A methionine near the end of a helix marked the binding site on the target, a bacterial DNA-binding protein. The site ran along that helix, through a loop and onto a neighbouring strand. All structures and binding effects reported here were computed, and none was measured.

Target sequence: MNTVVLEVRSLTDTLADAVQAMKTGRAEKEVRISFATPELLWKVLTAKRWELLKAMCGAGPISIREAARRVHRDVKAVHGDITALLNVGILSRVADGSVEFPFEAIKVEFMLQAV

The starting design was a 68-residue minibinder with four helices: SDYLVMLELRRAAKSSKGYSELKRKLIKILRENFDVDDPKVKDFIDFAKTDPDESNYEILKRASKGLV

The predicted pose of the binder on its target:
Amino acid sequence: MNTVVLEVRSLTDTLADAVQAMKTGRAEKEVRISFATPELLWKVLTAKRWELLKAMCGAGPISIREAARRVHRDVKAVHGDITALLNVGILSRVADGSVEFPFEAIKVEFMLQAV
Amino acid sequence: SDYLVMLELRRAAKSSKGYSELKRKLIKILRENFDVDDPKVKDFIDFAKTDPDESNYEILKRASKGLV
């Protein structure tokens, strides 16, 4: 399954993972997007943006206008959401300027840790 | 803050034109912003300074681009 993992992960843990991947020549199979804090993750993954991702899942490359039609939202507002999701790598732009959610699943992982 | 450092590392991955350039940028950012005696930071810097394997560019770039 082609899954993207959104996680909260310290920079030092991310560095250790990268070194291990380079030493073994093995990249992680899952694409990972690491947010420095849970607050940053929640800023990016709003409820409206989650609904947008659900509507784009399995659709292949579509225009921003078509994405807006699917979620019944204003094109300007959807453009802003798509731009934010492109900036963090959750969405991808293809050669003709269309956008896609290129994953079959999205996994969100983080841990609340008592002090 | 870790957020600003992660953004700098991501920006380095997007702007670099090769493995040597990316390694130099990441080492500089880490030396400026972290305790270089932290074992995970030290291990990265020591590995990056000595690793000649250009095929690791894509592994490192992918890892750095996934930072927010």

In the starting model, binder residues Y19, F47, N56, I59 and L60 surrounded that methionine, the target's M22. The binder's M6, L9, F34 and L67 gathered around target L11, and its C-terminal tail formed backbone hydrogen bonds with target S34. Each mutant carried one or more swaps in the binder and was compared with the incumbent, the best design up to that point.

The first mutant, R10->E, was predicted to destabilize binding and was dropped. In helix 1, R10 had only grazed target N87, and the glutamate made no lasting contact. The binder's K40 added packing against target D13. The charge reversal may have mattered, but these small contact changes did not explain the result.

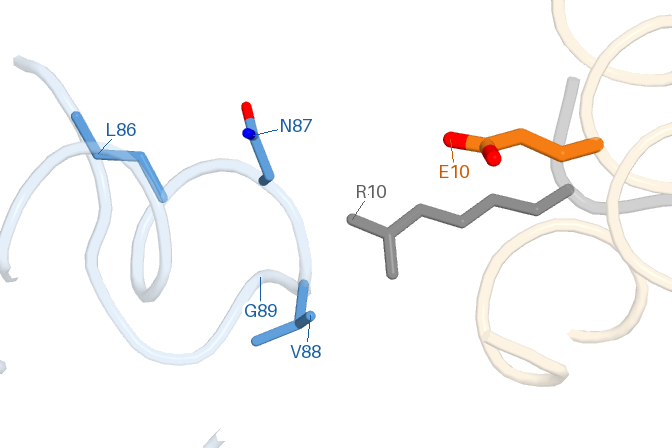
R10->E beside target L86, N87, V88 and G89, with the old side chain gray, the new one orange and target residues blue, as in all close-ups. Only one of the repeated predictions is pictured each time, with dashes for its possible hydrogen bonds; the discussion ignores those that don't recur across predictions.

Together, V5->P, F47->I, A63->E and L67->F likely made a much looser binder, and no reliable binding mode emerged. F47 had covered target V19, M22 and K23, L67 had rested on target L11 and T14, and the other two positions had touched only lightly. Proline could have distorted helix 1, and glutamate may have been repelled by the target's D17 and E28, but no swap could be singled out.

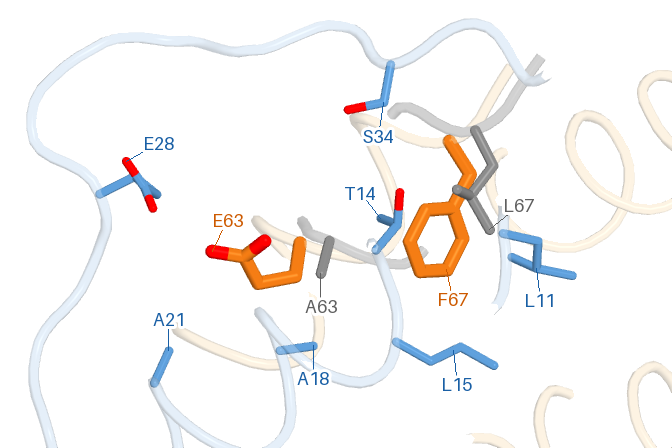
L67->F and A63->E with target L11, T14, L15, A18, A21, E28 and S34.

The combination of M6->H, D43->N, F44->N and I59->L was a large predicted loss, with no dependable placement on the target. M6 had contacted target L11 and A36, F44 target L15 and V19, and I59 target A21, M22 and A27. D43 had paired with target K23. Putting polar side chains against nonpolar surface was a plausible cost, although the four effects were inseparable.

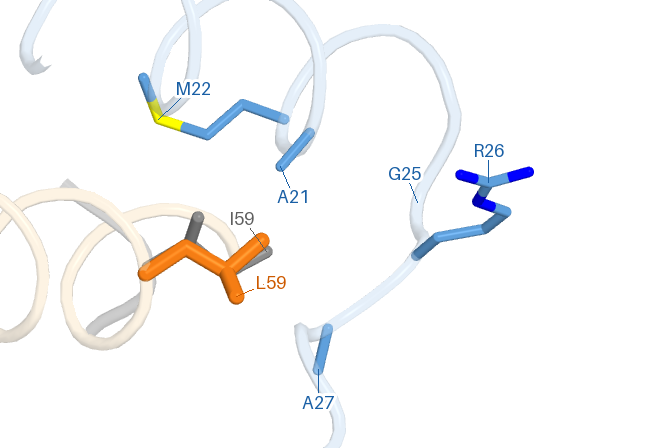
I59->L with target A21, M22, G25, R26 and A27.

A mutant carrying R10->G, V41->L, G66->N and V68->A was probably looser than the incumbent, and its position was uncertain. R10 and V41 had been marginal contacts. G66 and V68, however, had bonded through their backbones to target S34, and V68 had lain against target F35 and V88. Replacing the flexible glycine and shortening the valine may have loosened this tail.

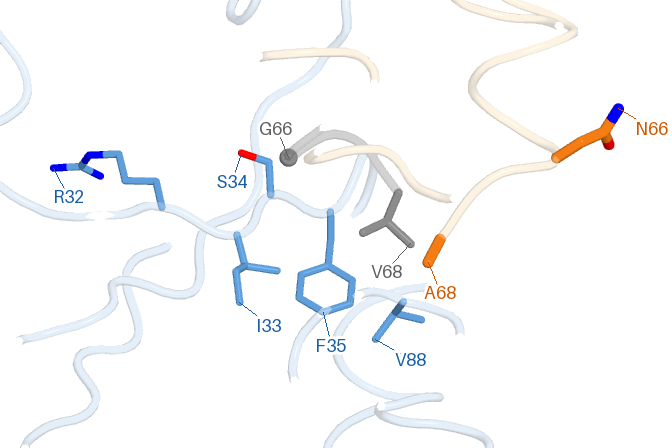
V68->A and G66->N with target R32, I33, S34, F35 and V88.

When M6->I, L30->V, F44->P and R62->M were applied, binding was expected to weaken, and the complex could not be modelled with confidence. M6 had sat on target L11 and A36, L30 and F44 had shared target L15, and R62 had hydrogen-bonded to the backbone of target E28. Methionine could not supply that bond and proline probably disturbed helix 3, though neither was tested alone.

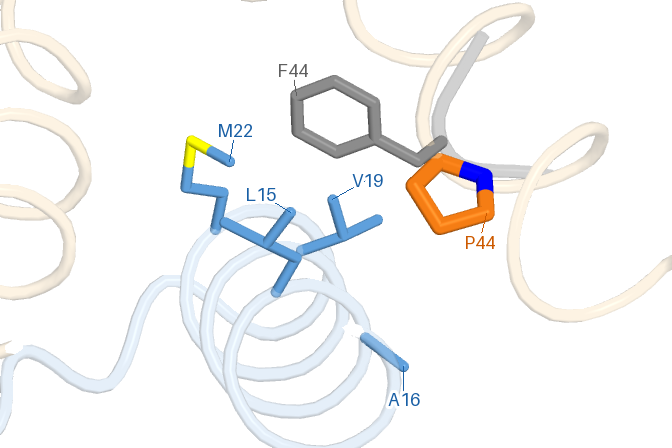
F44->P with target L15, A16, V19 and M22.

With the single swap L60->W, predicted affinity fell sharply. From helix 4, L60 had pressed against target M22, whereas the tryptophan mutant found no convincing fit. The bulky indole was presumably too large for a space shared by several binder side chains.

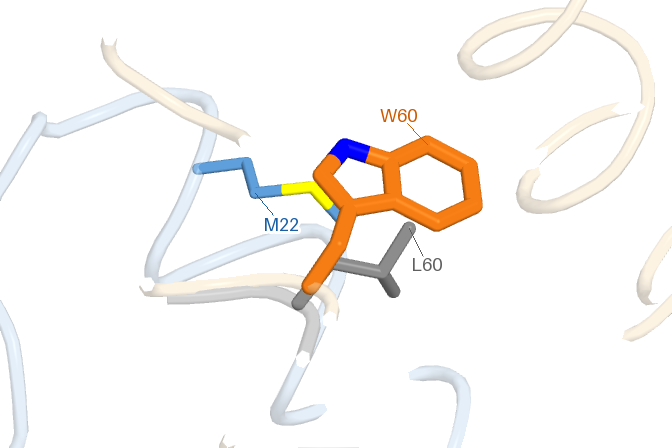
L60->W beside target M22.

The set F34->L, K40->E, G66->V and V68->A was computed to be strongly destabilizing for binding, leaving no trustworthy complex. F34 had covered target L11 and T12, and K40 had formed a salt bridge with target D13, which a glutamate would tend to repel. The tail residues bonded to target S34 were also altered, so several causes were possible.

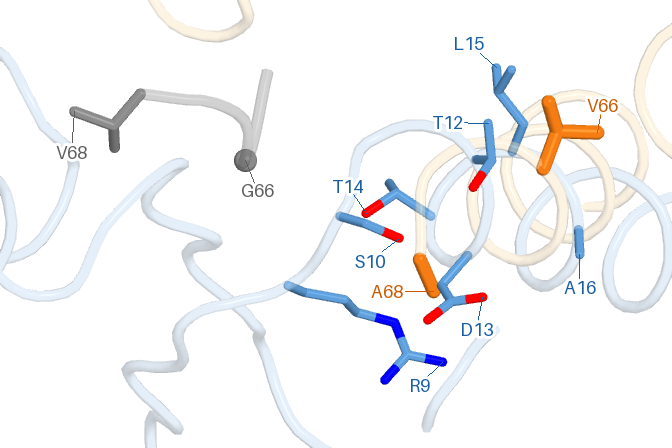
V68->A and G66->V, laid onto the earlier design's pose, with target R9, S10 and T12 to A16.

D43->G likely made the binder neither tighter nor looser, and the starting design remained the incumbent. The salt bridge from helix 3 to target K23 gave way to a faint contact with target V19. Elsewhere, the binder's V68 reached target I33 and its M6 left target A36. The ion pair appeared dispensable, as solvent-exposed pairs often are.

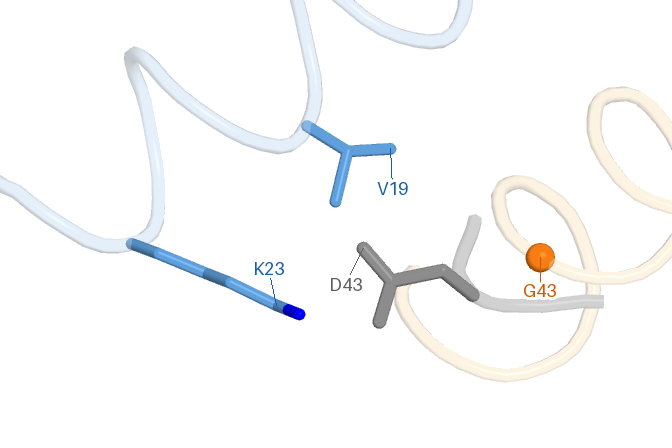
D43->G with target V19 and K23.

N56->A registered as a predicted loss. In helix 4, the asparagine had both leaned on target M22 and hydrogen-bonded to its backbone, and without it the binder's placement became uncertain. Alanine offered less surface and no side-chain donor, suggesting that N56 helped secure the end of the target helix.

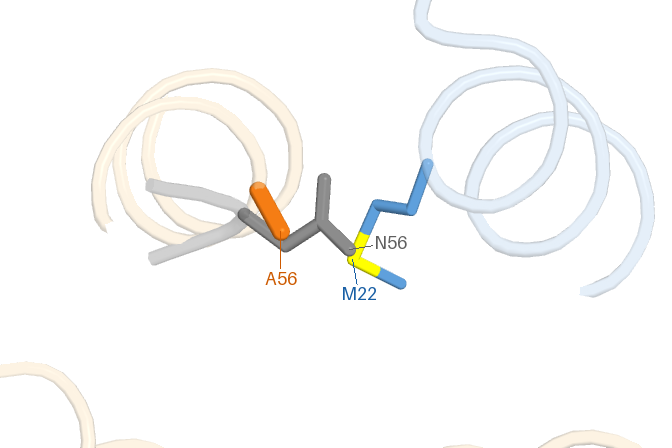
N56->A beside target M22.

The mutant with Y3->H, Y19->L, L30->F and L67->Q was probably far looser than the incumbent and yielded no credible docked structure. Y3 had merely brushed target L40, but Y19 had contacted target M22, L30 target L15, and L67 target L11 and T14. Reshaping these contacts and making one polar could have spoiled the fit, with no single swap identifiable as the cause.

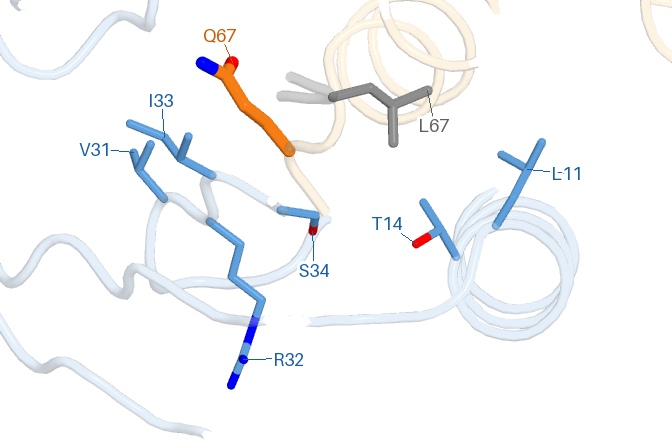
L67->Q, laid onto the earlier design's pose, with target L11, T14 and V31 to S34.

When M6->R was applied, binding was expected to strengthen greatly, and this mutant became the incumbent. The arginine in helix 1 kept methionine's packing on target L11 and A36 and added hydrogen bonds to the backbones of target R9 and S34. The binder's R62 also reached target V31, and its V68 reached target I33 and L40. Arginine probably suited the spot because its aliphatic stem covered nonpolar surface while its tip could donate to backbone carbonyls.

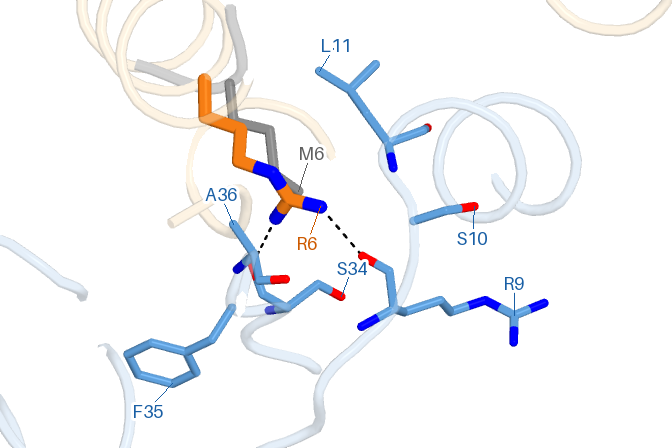
M6->R with target R9, S10, L11, S34, F35 and A36.

With A63->K, predicted affinity rose, and the swap was carried forward. The alanine in helix 4 had scarcely reached target A18. Lysine lay across target T14 and A18 and formed salt bridges with target D17 and E28, so both length and positive charge seemed to help. The binder's I59 gained target G25, and its V68 added a backbone bond to target A36. The contact of binder F34 with target T12 and the salt bridge of binder D43 were lost.

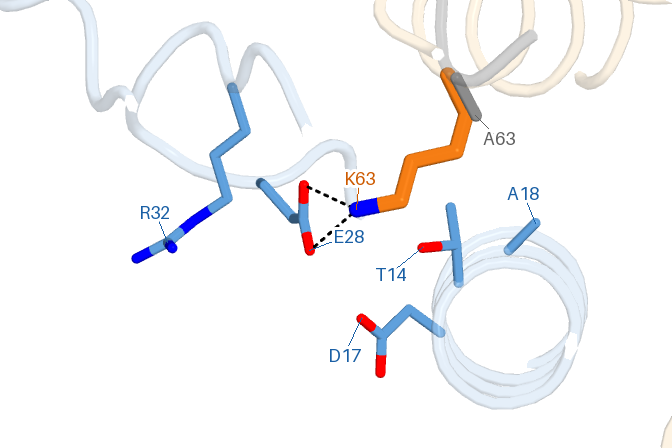
A63->K with target T14, D17, A18, E28 and R32.

F44->L was predicted to destabilize binding and was not kept. From helix 3, leucine retained the ring's contacts with target L15 and V19 and added target T12 and A16, while binder F34 regained T12. However, binder L30 left target L15, binder K40 left target A16, and binder N56 lost its hydrogen bond to target M22. The aromatic ring may therefore have held its neighbours in place.

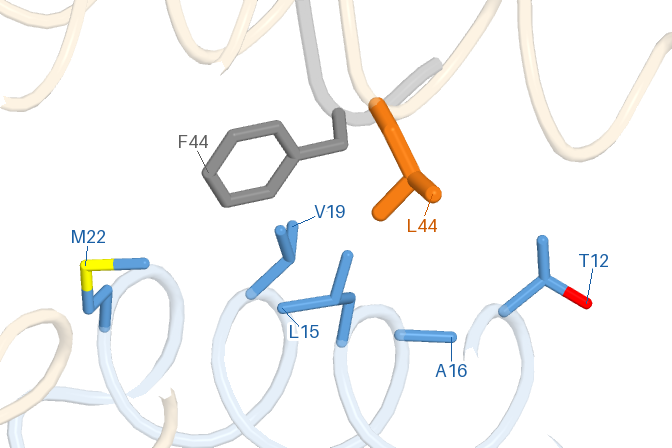
F44->L with target T12, L15, A16, V19 and M22.

R62->W likely produced a looser binder and was discarded. In helix 4, arginine had bonded to the backbone of target E28 and rested on target V31, whereas tryptophan held no persistent contact. A new bond from binder R10 to the backbone of target N87 apparently did not compensate. The position seemed to need a flexible, far-reaching donor.

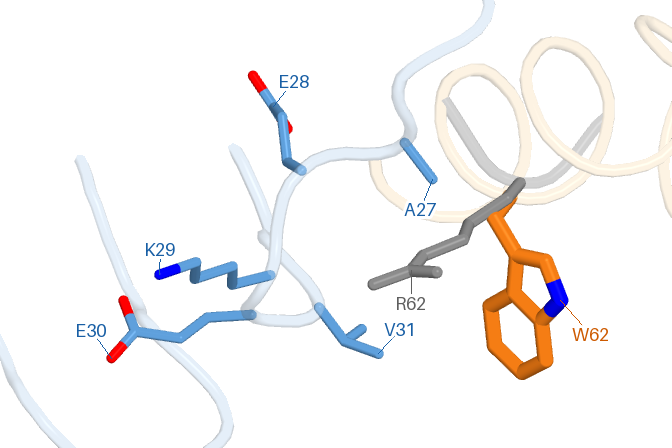
R62->W with target A27, E28, K29, E30 and V31.

D43->E was computed to be neutral, leaving the incumbent in place. Aspartate had by then only skimmed target V19 and K23, and the longer glutamate packed on the former and restored the salt bridge to the latter. As with glycine, the result suggested that this ion pair contributed little.

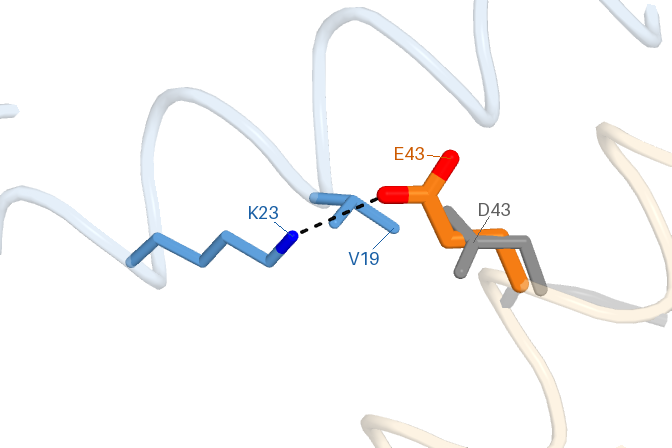
D43->E with target V19 and K23.

The D53->K mutant was probably indistinguishable from the incumbent and was not retained. This loop position had made no regular contact, and lysine reached the backbone of target M22 with a hydrogen bond. Binder F44 also gained M22, while binder V68 lost its bond to target A36. The changes may have offset one another.

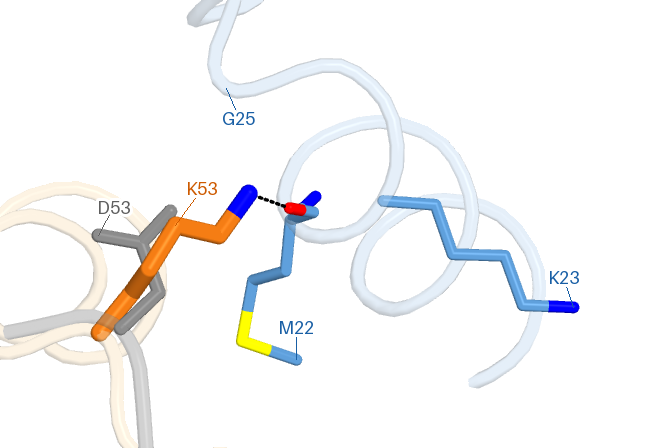
D53->K with target M22, K23 and G25.

When F34->M, D43->E, S55->G and S64->M were applied together, binding was expected to strengthen, and all four entered the incumbent. M34 kept the phenylalanine's contact with target L11, and E43 again engaged target V19 and K23. Position 55 stayed clear of the target, while M64 newly brushed target T14, L15 and A18. Binder I59 added packing on target R26, as did binder K63 on target D17. D43->E had been neutral alone, and the gain could not be assigned to any one swap.

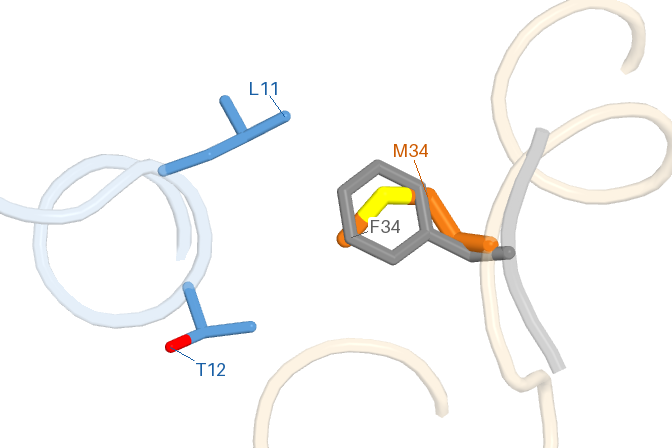
F34->M with target L11 and T12.

With D2->M, predicted affinity held steady, and the swap was set aside. At the start of helix 1, aspartate had lightly touched target L11 and A36, and methionine settled onto L11. That leucine already had several binder partners, so further coverage may have added little.

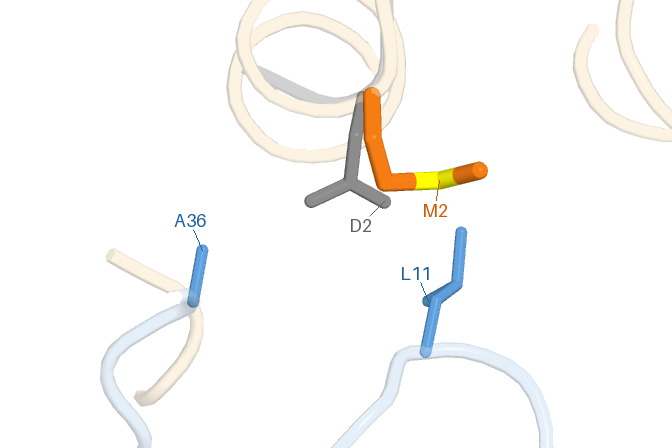
D2->M with target L11 and A36.

K40->Y was predicted to be neutral for binding and was not adopted. In helix 3, tyrosine preserved the lysine's packing on target T12 and A16 but lost the salt bridge to target D13. Positive charge thus appeared unnecessary here, at least when a large side chain covered the same surface.

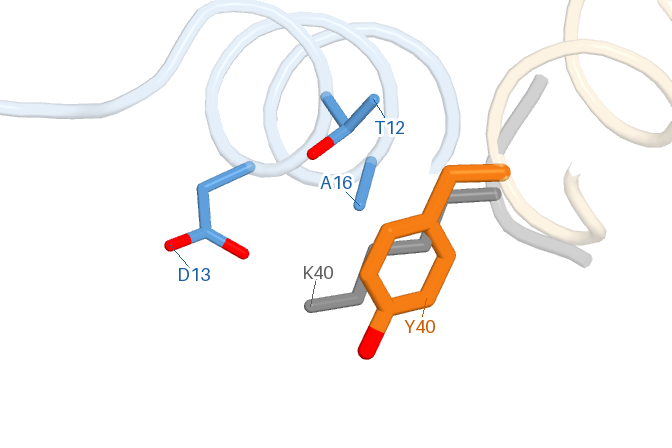
K40->Y with target T12, D13 and A16.

The best design overall carried M6->R, F34->M, D43->E, S55->G, A63->K and S64->M. It was predicted to bind far better than the starting design, and its interface was modelled with confidence.

Final sequence: SDYLVRLELRRAAKSSKGYSELKRKLIKILRENMDVDDPKVKEFIDFAKTDPDEGNYEILKRKMKGLV

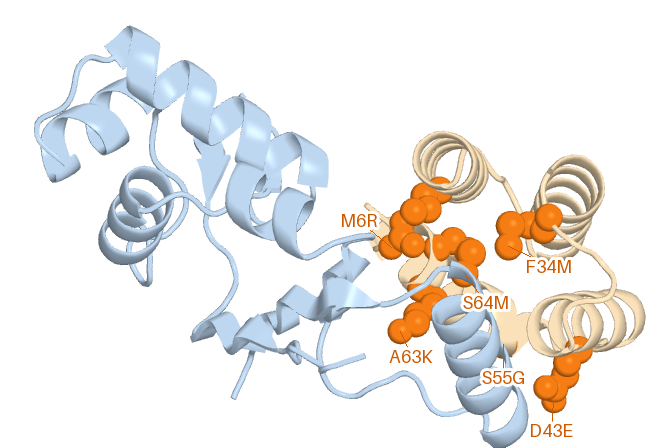
The final complex, with the target pale blue, the binder pale orange and the side chains that differ from the start as orange spheres.

The predictions favored a binder that covered the nonpolar face of the target helix: L11, L15, V19 and M22. In the final model, binder V5, L9, M34 and L67 met target L11, binder L30 and F44 met target L15, and binder F47, I59 and L60 enclosed target M22. Single swaps supported phenylalanine over leucine at binder position 44 and leucine over tryptophan at 60.

Around this patch, the predictions favored polar side chains able to reach specific partners. These were arginine at binder position 6 for the backbones of target R9 and S34, asparagine at 56 for the backbone of target M22, arginine at 62 for the backbone of target E28, and lysine at 63 for the acidic target residues D17 and E28. The binder's G66 and V68 paired with the target strand at S34, although they were changed only alongside other swaps.

Salt bridges from binder positions 40 and 43, and extra contacts from 2 and 53, made little predicted difference. The changes to avoid, by these calculations, were excess bulk against target M22, removal of the side chains that bonded to the target backbone, loss of the ring at binder position 44 and, for reasons that stayed unclear, glutamate at binder position 10.